Student: The target is a bacterial winged helix-turn-helix transcriptional regulator.

Target sequence: METLEGKWKFAIIYELLKKDCFRFKELERQIEGITPRMLIKELKALEKSDIISRKQYPTIPPKVEYALTKHGATLQPIMNVMHDWGKLHLDRKKKK

Starting nanobody, numbered sequentially along the chain: EVQLVESGGGVVQPGGSLRLSCAASGFDLSDNAGYWYRQAAGIERELIASIDDDGGTRYVDSVKGRFTISRDNSENTMYLQMNSLRAEDTGLYYCATVVLTEYSEQTVWGQGTLVTVSS

Computed backbone of the complex, before any changes:
Amino acid sequence: METLEGKWKFAIIYELLKKDCFRFKELERQIEGITPRMLIKELKALEKSDIISRKQYPTIPPKVEYALTKHGATLQPIMNVMHDWGKLHLDRKKKK
Amino acid sequence: EVQLVESGGGVVQPGGSLRLSCAASGFDLSDNAGYWYRQAAGIERELIASIDDDGGTRYVDSVKGRFTISRDNSENTMYLQMNSLRAEDTGLYYCATVVLTEYSEQTVWGQGTLVTVSS
């Protein structure tokens, strides 16, 4: 569980589930409130845990894209279950 | 500060060999893909070889079988072994990568090392 610890990791994973790959500045723009320093820290941690891949491409200049690994993509059901449970939890506030 | 420094260029006869070195400082080459580019006079800089972070290599057709890209993680240095050199290989050779620094994603280029193939 420490591997997914921190509010920014789930935000990053959520964005990467939406489309195939992102550049650094694209992720920064999509995740409200994140700073470059925070994003860098989380991307490094997620890469170390094999949840995302960082791929460089030999364009001029070289470019870098971030995507979920095959392993990281297996988090989709977990993200869905957490969302569903959160909604169910909030709905319990309406009882009686 | 992140830096790449090339070395090993020089003058060589056709059919000869050179080994170019690209020493990295301020970051680990093992965490990044590495690239060799070359630029002949009057021509745009071109990719010639790449090595990804898993060690996979790719080459353009004009150098395939003659050039070998490699990396020595203990020396934090990338290499380009150039064999069977031809006159058309003459040019300025650059190494490059993209590093995720503390503040930004940064492209790092070396200053270039000159290779001259002439009889």

Tutor: The structures and binding effects are computed, so take them as plausible estimates rather than measurements.

Student: What happens in the first round, with Asp31→Glu in the binder's CDR1 loop?

Tutor: The starting design has no reliable placement on the target, so none of its residues has known partners. This substitution is predicted to leave binding about the same. Glu31 only grazes target Arg54, probably too lightly for their opposite charges to matter. The start remains the incumbent, the design to beat.

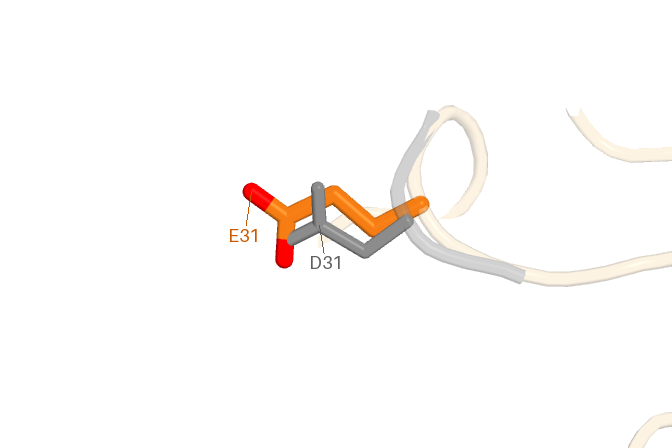
Binder Asp31→Glu, with the old side chain gray and the new one orange; target residues, blue in close-ups, are too distant to appear here. These views use one predicted model apiece and draw its polar contacts as dashes; only those that persist from model to model count as bonds in the text.

Student: And Asn32→Ser, next door?

Tutor: That is computed to be neutral. With the shorter polar side chain, the nanobody's position is still uncertain.

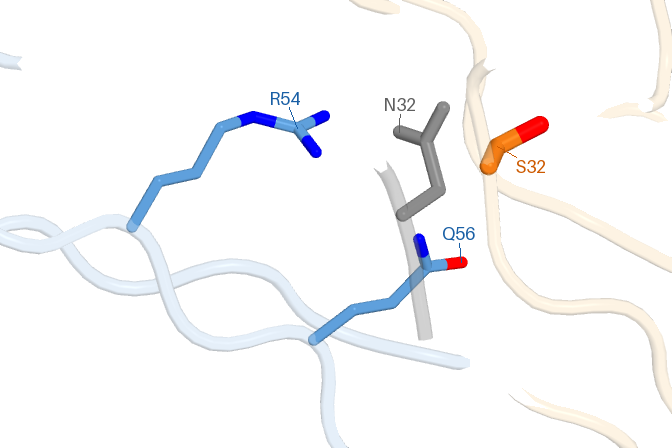
Binder Asn32→Ser beside target Arg54 and Gln56.

Student: What about Tyr103→Leu in CDR3?

Tutor: Predicted binding hardly moves. Trading the aromatic ring for a branched hydrocarbon yields no dependable interface to interpret.

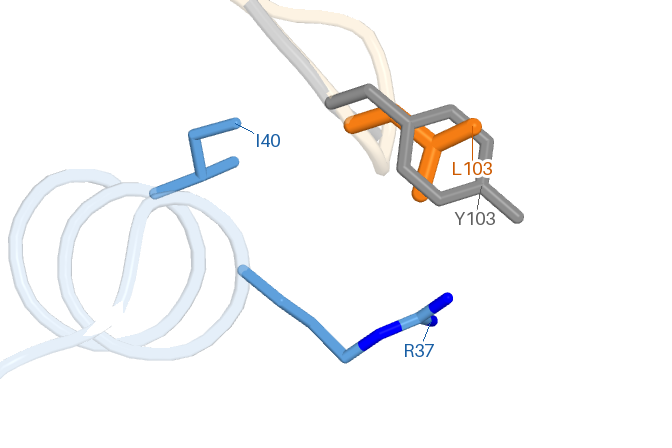
Binder Tyr103→Leu with target Arg37 and Ile40.

Student: How does Glu105→Phe fare?

Tutor: It is predicted to diminish binding and is dropped. A charged group gives way to a hydrophobic ring, but neither version docks clearly enough to show why that hurts.

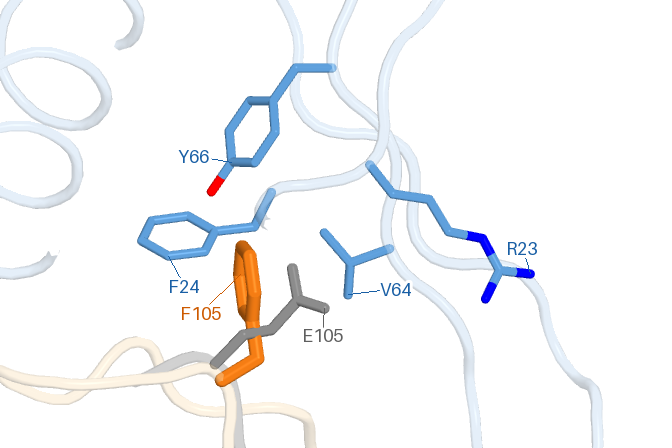
Binder Glu105→Phe with target Arg23, Phe24, Val64 and Tyr66.

Student: What does Leu100→Met do?

Tutor: It makes little computed difference, so leucine stays. Met100 does rest against target Ile40, Lys44 and Tyr66, suggesting that this patch can accommodate a flexible hydrophobic chain.

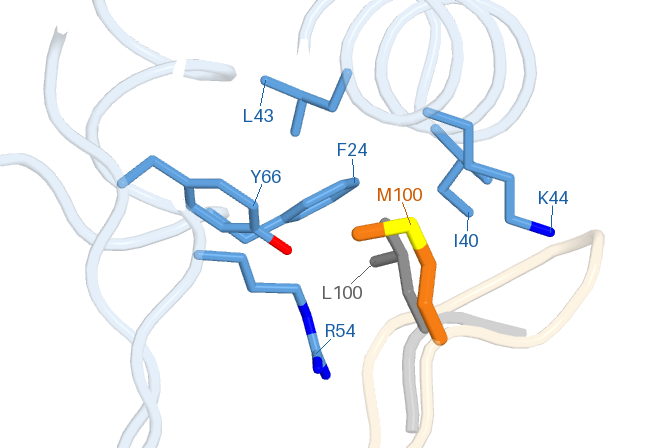
Binder Leu100→Met among target Phe24, Ile40, Lys44 and Tyr66.

Student: And Val98→Tyr?

Tutor: This is computed to be unfavorable. The ring may be too bulky, though without a trustworthy pose that is conjecture.

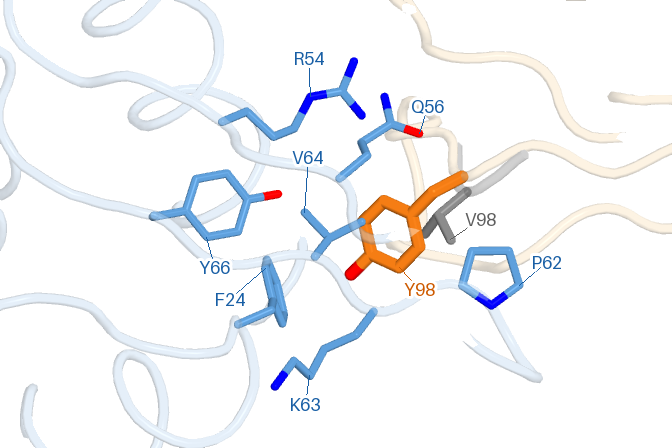
Binder Val98→Tyr with target Arg54, Gln56, Pro62 and Val64.

Student: Suppose an acid is shortened, with Glu102→Asp?

Tutor: Binding is expected to stay much as it was. Asp102 brushes target Arg37, Ile40 and Lys44 without forming a salt bridge, and it is not kept.

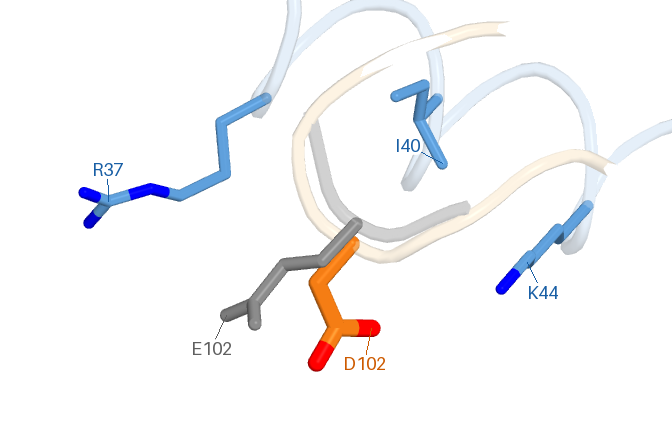
Binder Glu102→Asp near target Arg37, Ile40 and Lys44.

Student: Back in CDR1, what comes of Asn32→Gln?

Tutor: The prediction is essentially unchanged. The longer amide hydrogen-bonds to target Arg54 and Gln56, but such bonds may only repay the cost of taking polar groups out of water.

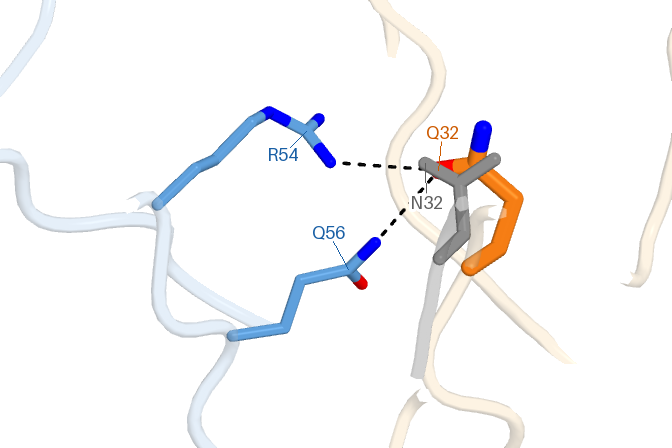
Binder Asn32→Gln beside target Arg54 and Gln56.

Student: What about Val98→Trp together with Thr101→Trp?

Tutor: The pair is predicted to diminish binding. No clear pose emerges, and the effects of the two large rings cannot be separated. The starting design is still the incumbent.

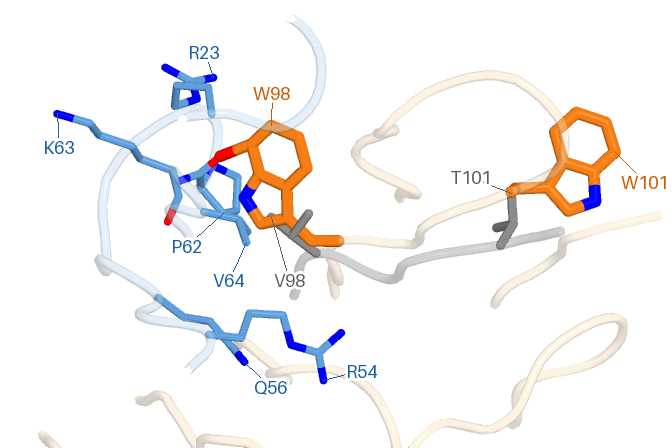
Binder Val98→Trp and Thr101→Trp with target Arg23, Arg54, Pro62 and Val64.

Student: How does Tyr103→Arg compare?

Tutor: It is predicted to boost binding and becomes the incumbent. Arg103 lightly touches Pro36, Arg37 and Ile40 on a target helix. Those contacts don't explain the gain, especially with another positive charge so close, but there is now a modelled interface to compare against.

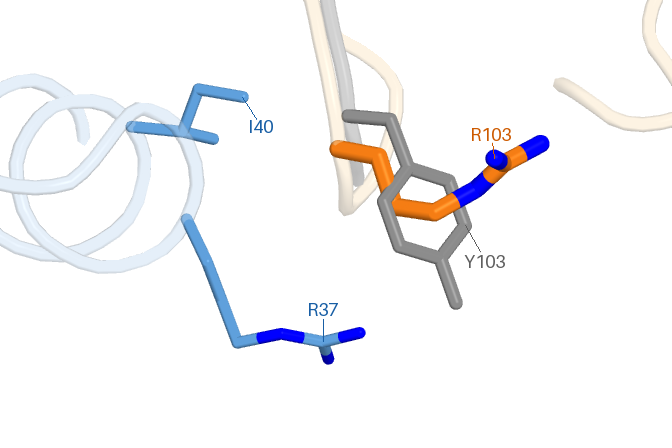
Binder Tyr103→Arg with target Arg37 and Ile40.

Student: With Arg103 in place, what do Val98→Trp and Thr101→Ile do?

Tutor: Val98 sits against target Pro62 and Val64 and has a backbone hydrogen bond to Arg54, while Thr101 skims target Ile40. The combination is computed to be strongly unfavorable, and the defined pose disappears. Crowding at binder position 98 would fit all the aromatic variants tried there, although Ile101 may contribute.

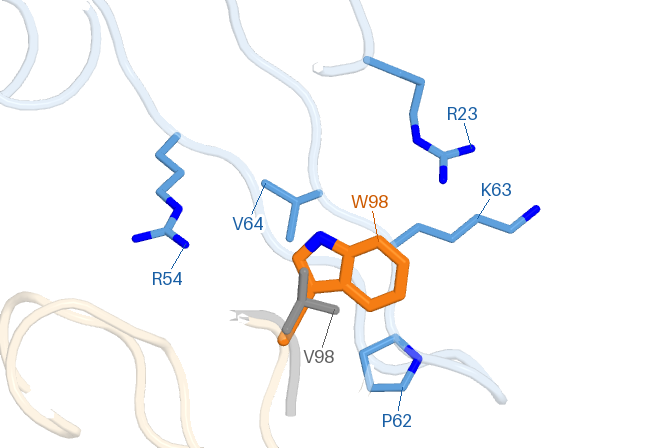
Binder Val98→Trp with target Arg54, Pro62, Lys63 and Val64.

Student: What if Glu102→Asp is repeated on this incumbent?

Tutor: Here Glu102 forms a salt bridge with target Arg37. Shortening it again has no appreciable predicted effect, so glutamate stays. Asp102 makes only glancing contact with target Arg37, Ile40 and Lys44, which suggests that the bridge contributes little in this design.

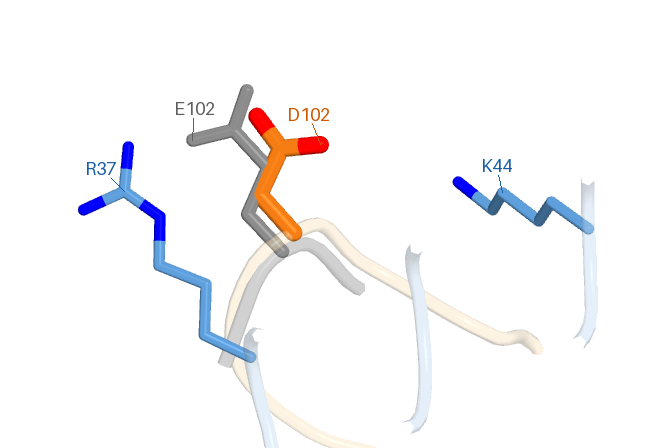
Binder Glu102→Asp near target Arg37 and Lys44.

Student: And Ser104→Lys?

Tutor: Ser104 just reaches target Ile40. Lysine is computed to be favorable and is carried forward. It makes the same faint contact, so the reason for the gain is unclear.

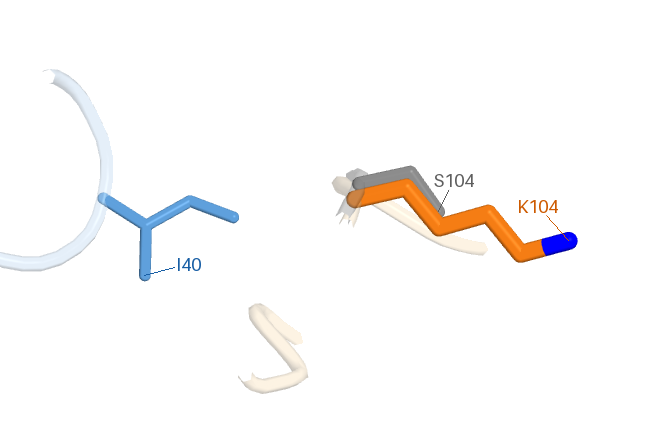
Binder Ser104→Lys beside target Ile40.

Student: This round pairs Leu100→Glu with Glu105→Ala. What happens?

Tutor: Leu100 lies against target Phe24, Ile40 and Lys44, with a backbone hydrogen bond to that lysine. Glu105 leans on target Phe24 and hydrogen-bonds to Tyr66. Replacing both is predicted to diminish binding sharply, and the nanobody no longer docks reliably. Putting a charge on a largely hydrophobic patch could be costly, as could losing the hydrogen bond, but this round cannot distinguish them.

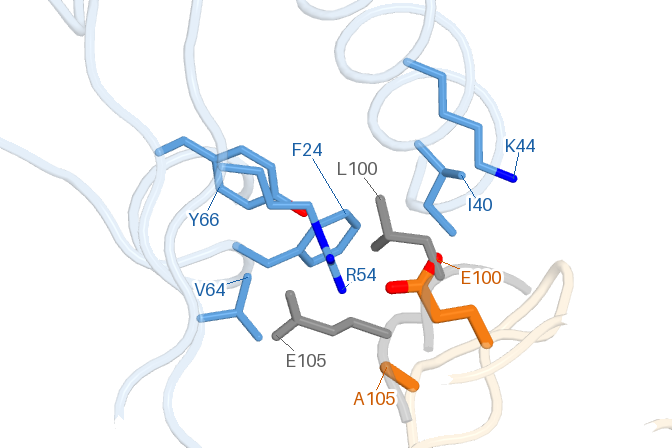
Binder Leu100→Glu and Glu105→Ala with target Phe24, Ile40, Lys44 and Tyr66.

Student: What about Asn32→Tyr?

Tutor: In the incumbent, Asn32 hydrogen-bonds to target Arg54. Tyrosine is computed to be unfavorable. It rests against Arg54 without that bond, and binder Tyr35 loses contact with target Tyr57. Since serine and glutamine were tolerated in the starting design, the ring's bulk may be shifting the loop.

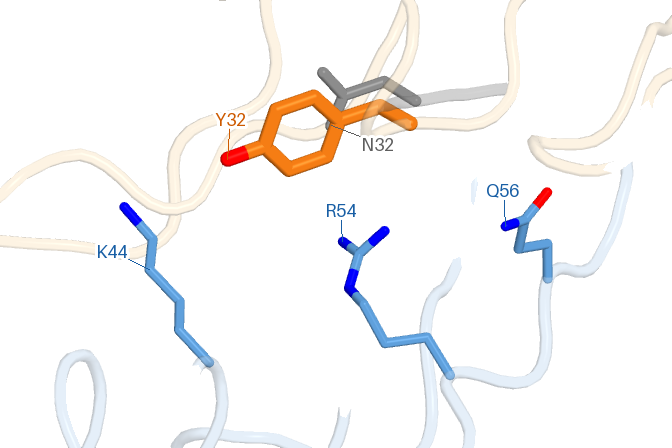
Binder Asn32→Tyr with target Lys44, Arg54 and Gln56.

Student: Staying in CDR1, how does Tyr35→Met do?

Tutor: Tyr35 presses against target Tyr57, Pro58 and Pro62. The substitution is predicted to diminish binding. Methionine keeps the proline contacts but not Tyr57, and binder Ala33 loses its backbone hydrogen bond to target Gln56. Perhaps it gives up the ring's packing while still occupying much of the space.

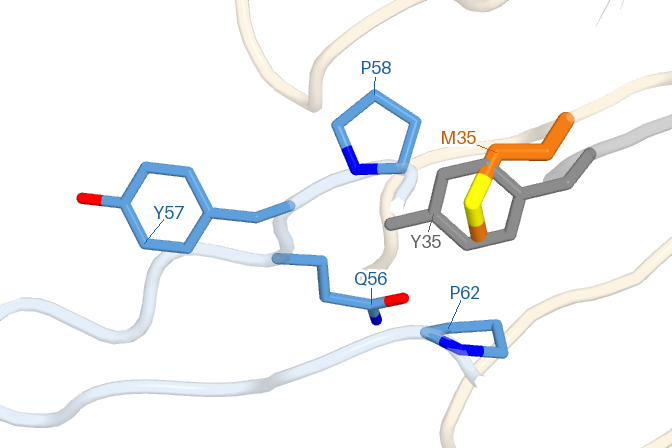
Binder Tyr35→Met with target Gln56, Tyr57, Pro58 and Pro62.

Student: And Tyr35→Ala?

Tutor: Starting from the same tyrosine contacts, this one is predicted to boost binding and joins the incumbent. Ala35 scarcely reaches target Pro58, but binder Ser50 now settles against that proline. Binder Thr97 gains a hydrogen bond to target Gln56, and binder Val98 gains a backbone hydrogen bond to it. A very small side chain probably lets the surrounding surfaces fit together in a way methionine does not.

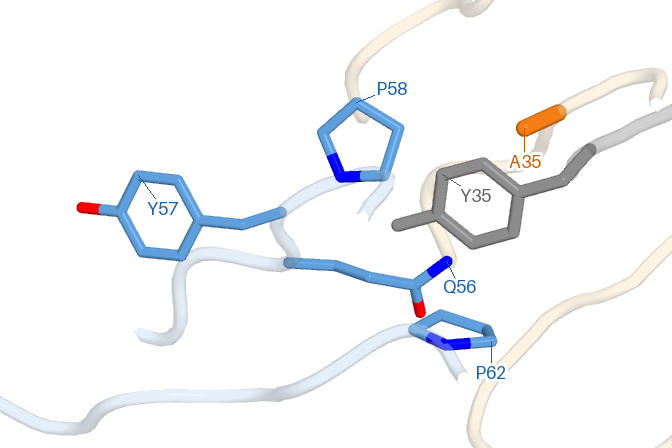
Binder Tyr35→Ala with target Gln56, Tyr57, Pro58 and Pro62.

Student: What follows from Thr97→Ala in CDR3?

Tutor: Thr97 makes that hydrogen bond to target Gln56. Its replacement is computed to be unfavorable, so threonine stays. Alanine has no hydroxyl and only grazes Gln56, making the lost bond the likely cause.

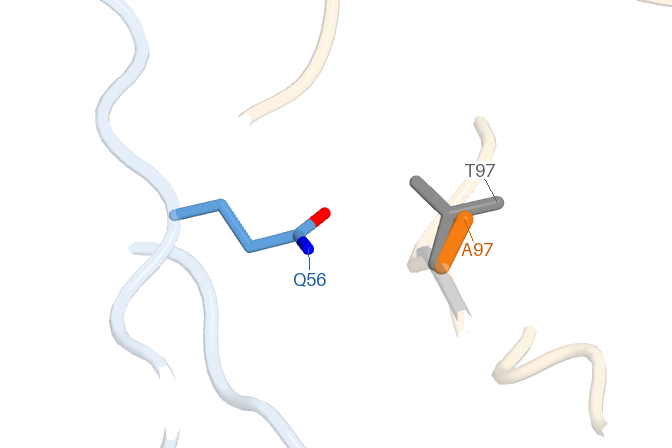
Binder Thr97→Ala beside target Gln56.

Student: How about Val99→Ala with Arg103→Asp?

Tutor: Val99 brushes target Arg54, and Arg103 sits near the like charge of target Arg37. Together the substitutions are predicted to boost binding, and both are kept. Ala99 has no consistent partner, while Asp103 lies against Arg37 and forms a salt bridge with it.

Elsewhere, binder Glu102 regains a bridge to target Arg37 that had lapsed, binder Glu105 gains one to target Arg54, and binder Val98 meets target Lys63. In exchange, Val98 loses its backbone bond to target Arg54, and binder Leu100 loses both its backbone bond to target Lys44 and its contact with Phe24.

Turning repulsion into attraction is a plausible reason, but Ala99 may also help the loop rearrange. Charge alone cannot explain position 103, since arginine was earlier preferred to tyrosine while leucine made no difference.

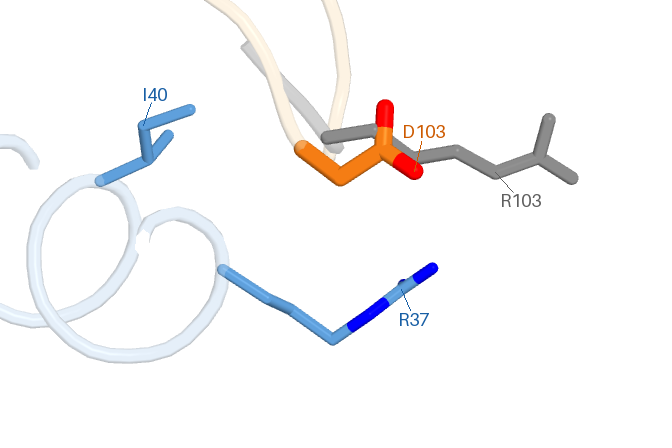
Binder Arg103→Asp with target Arg37 and Ile40.

Student: Which design comes out best overall?

Tutor: This incumbent, which carries Tyr35→Ala, Val99→Ala, Tyr103→Asp and Ser104→Lys relative to the start. It is predicted to bind far better than the starting nanobody, with moderate confidence in the modelled interface.

Final sequence: EVQLVESGGGVVQPGGSLRLSCAASGFDLSDNAGAWYRQAAGIERELIASIDDDGGTRYVDSVKGRFTISRDNSENTMYLQMNSLRAEDTGLYYCATVALTEDKEQTVWGQGTLVTVSS

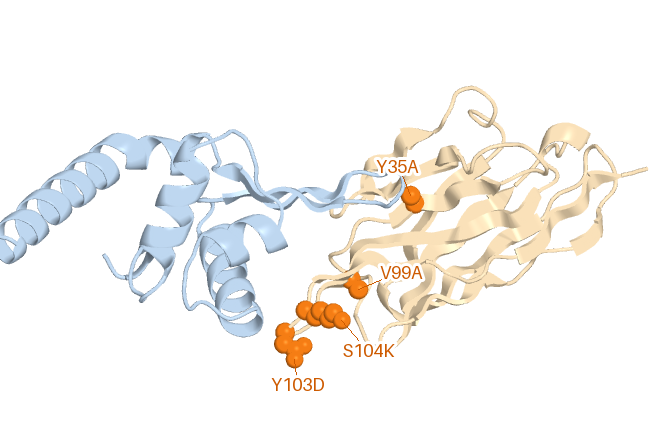
The whole final complex, with the target pale blue, the binder pale orange and side chains that differ from the start as orange spheres.

Student: So what does this target want from a binder?

Tutor: The predictions favor a close fit to the target's strands and loop from Arg54 to Tyr66. On the binder, that means a small alanine at 35, a hydrogen-bonding threonine at 97 facing target Gln56, and a compact valine at 98 against target Pro62 and Val64. The binder's framework residues Tyr37, Leu47 and Trp109 also contact that loop, though no round tests them.

Toward the target's helix, the predictions favor a hydrophobic chain at binder position 100, against target Ile40 and Lys44. The best design also offers acids at 102 and 103 to target Arg37, although the benefit of Asp103 is seen only together with Ala99. Binder Lys104 is preferred for no evident reason, and binder Glu105 suits target Arg54 and Tyr66.

On the binder, they argue against aromatic rings at 32, 98 and 105, methionine at 35, removing the hydroxyl at 97, and combining an acid at 100 with alanine at 105.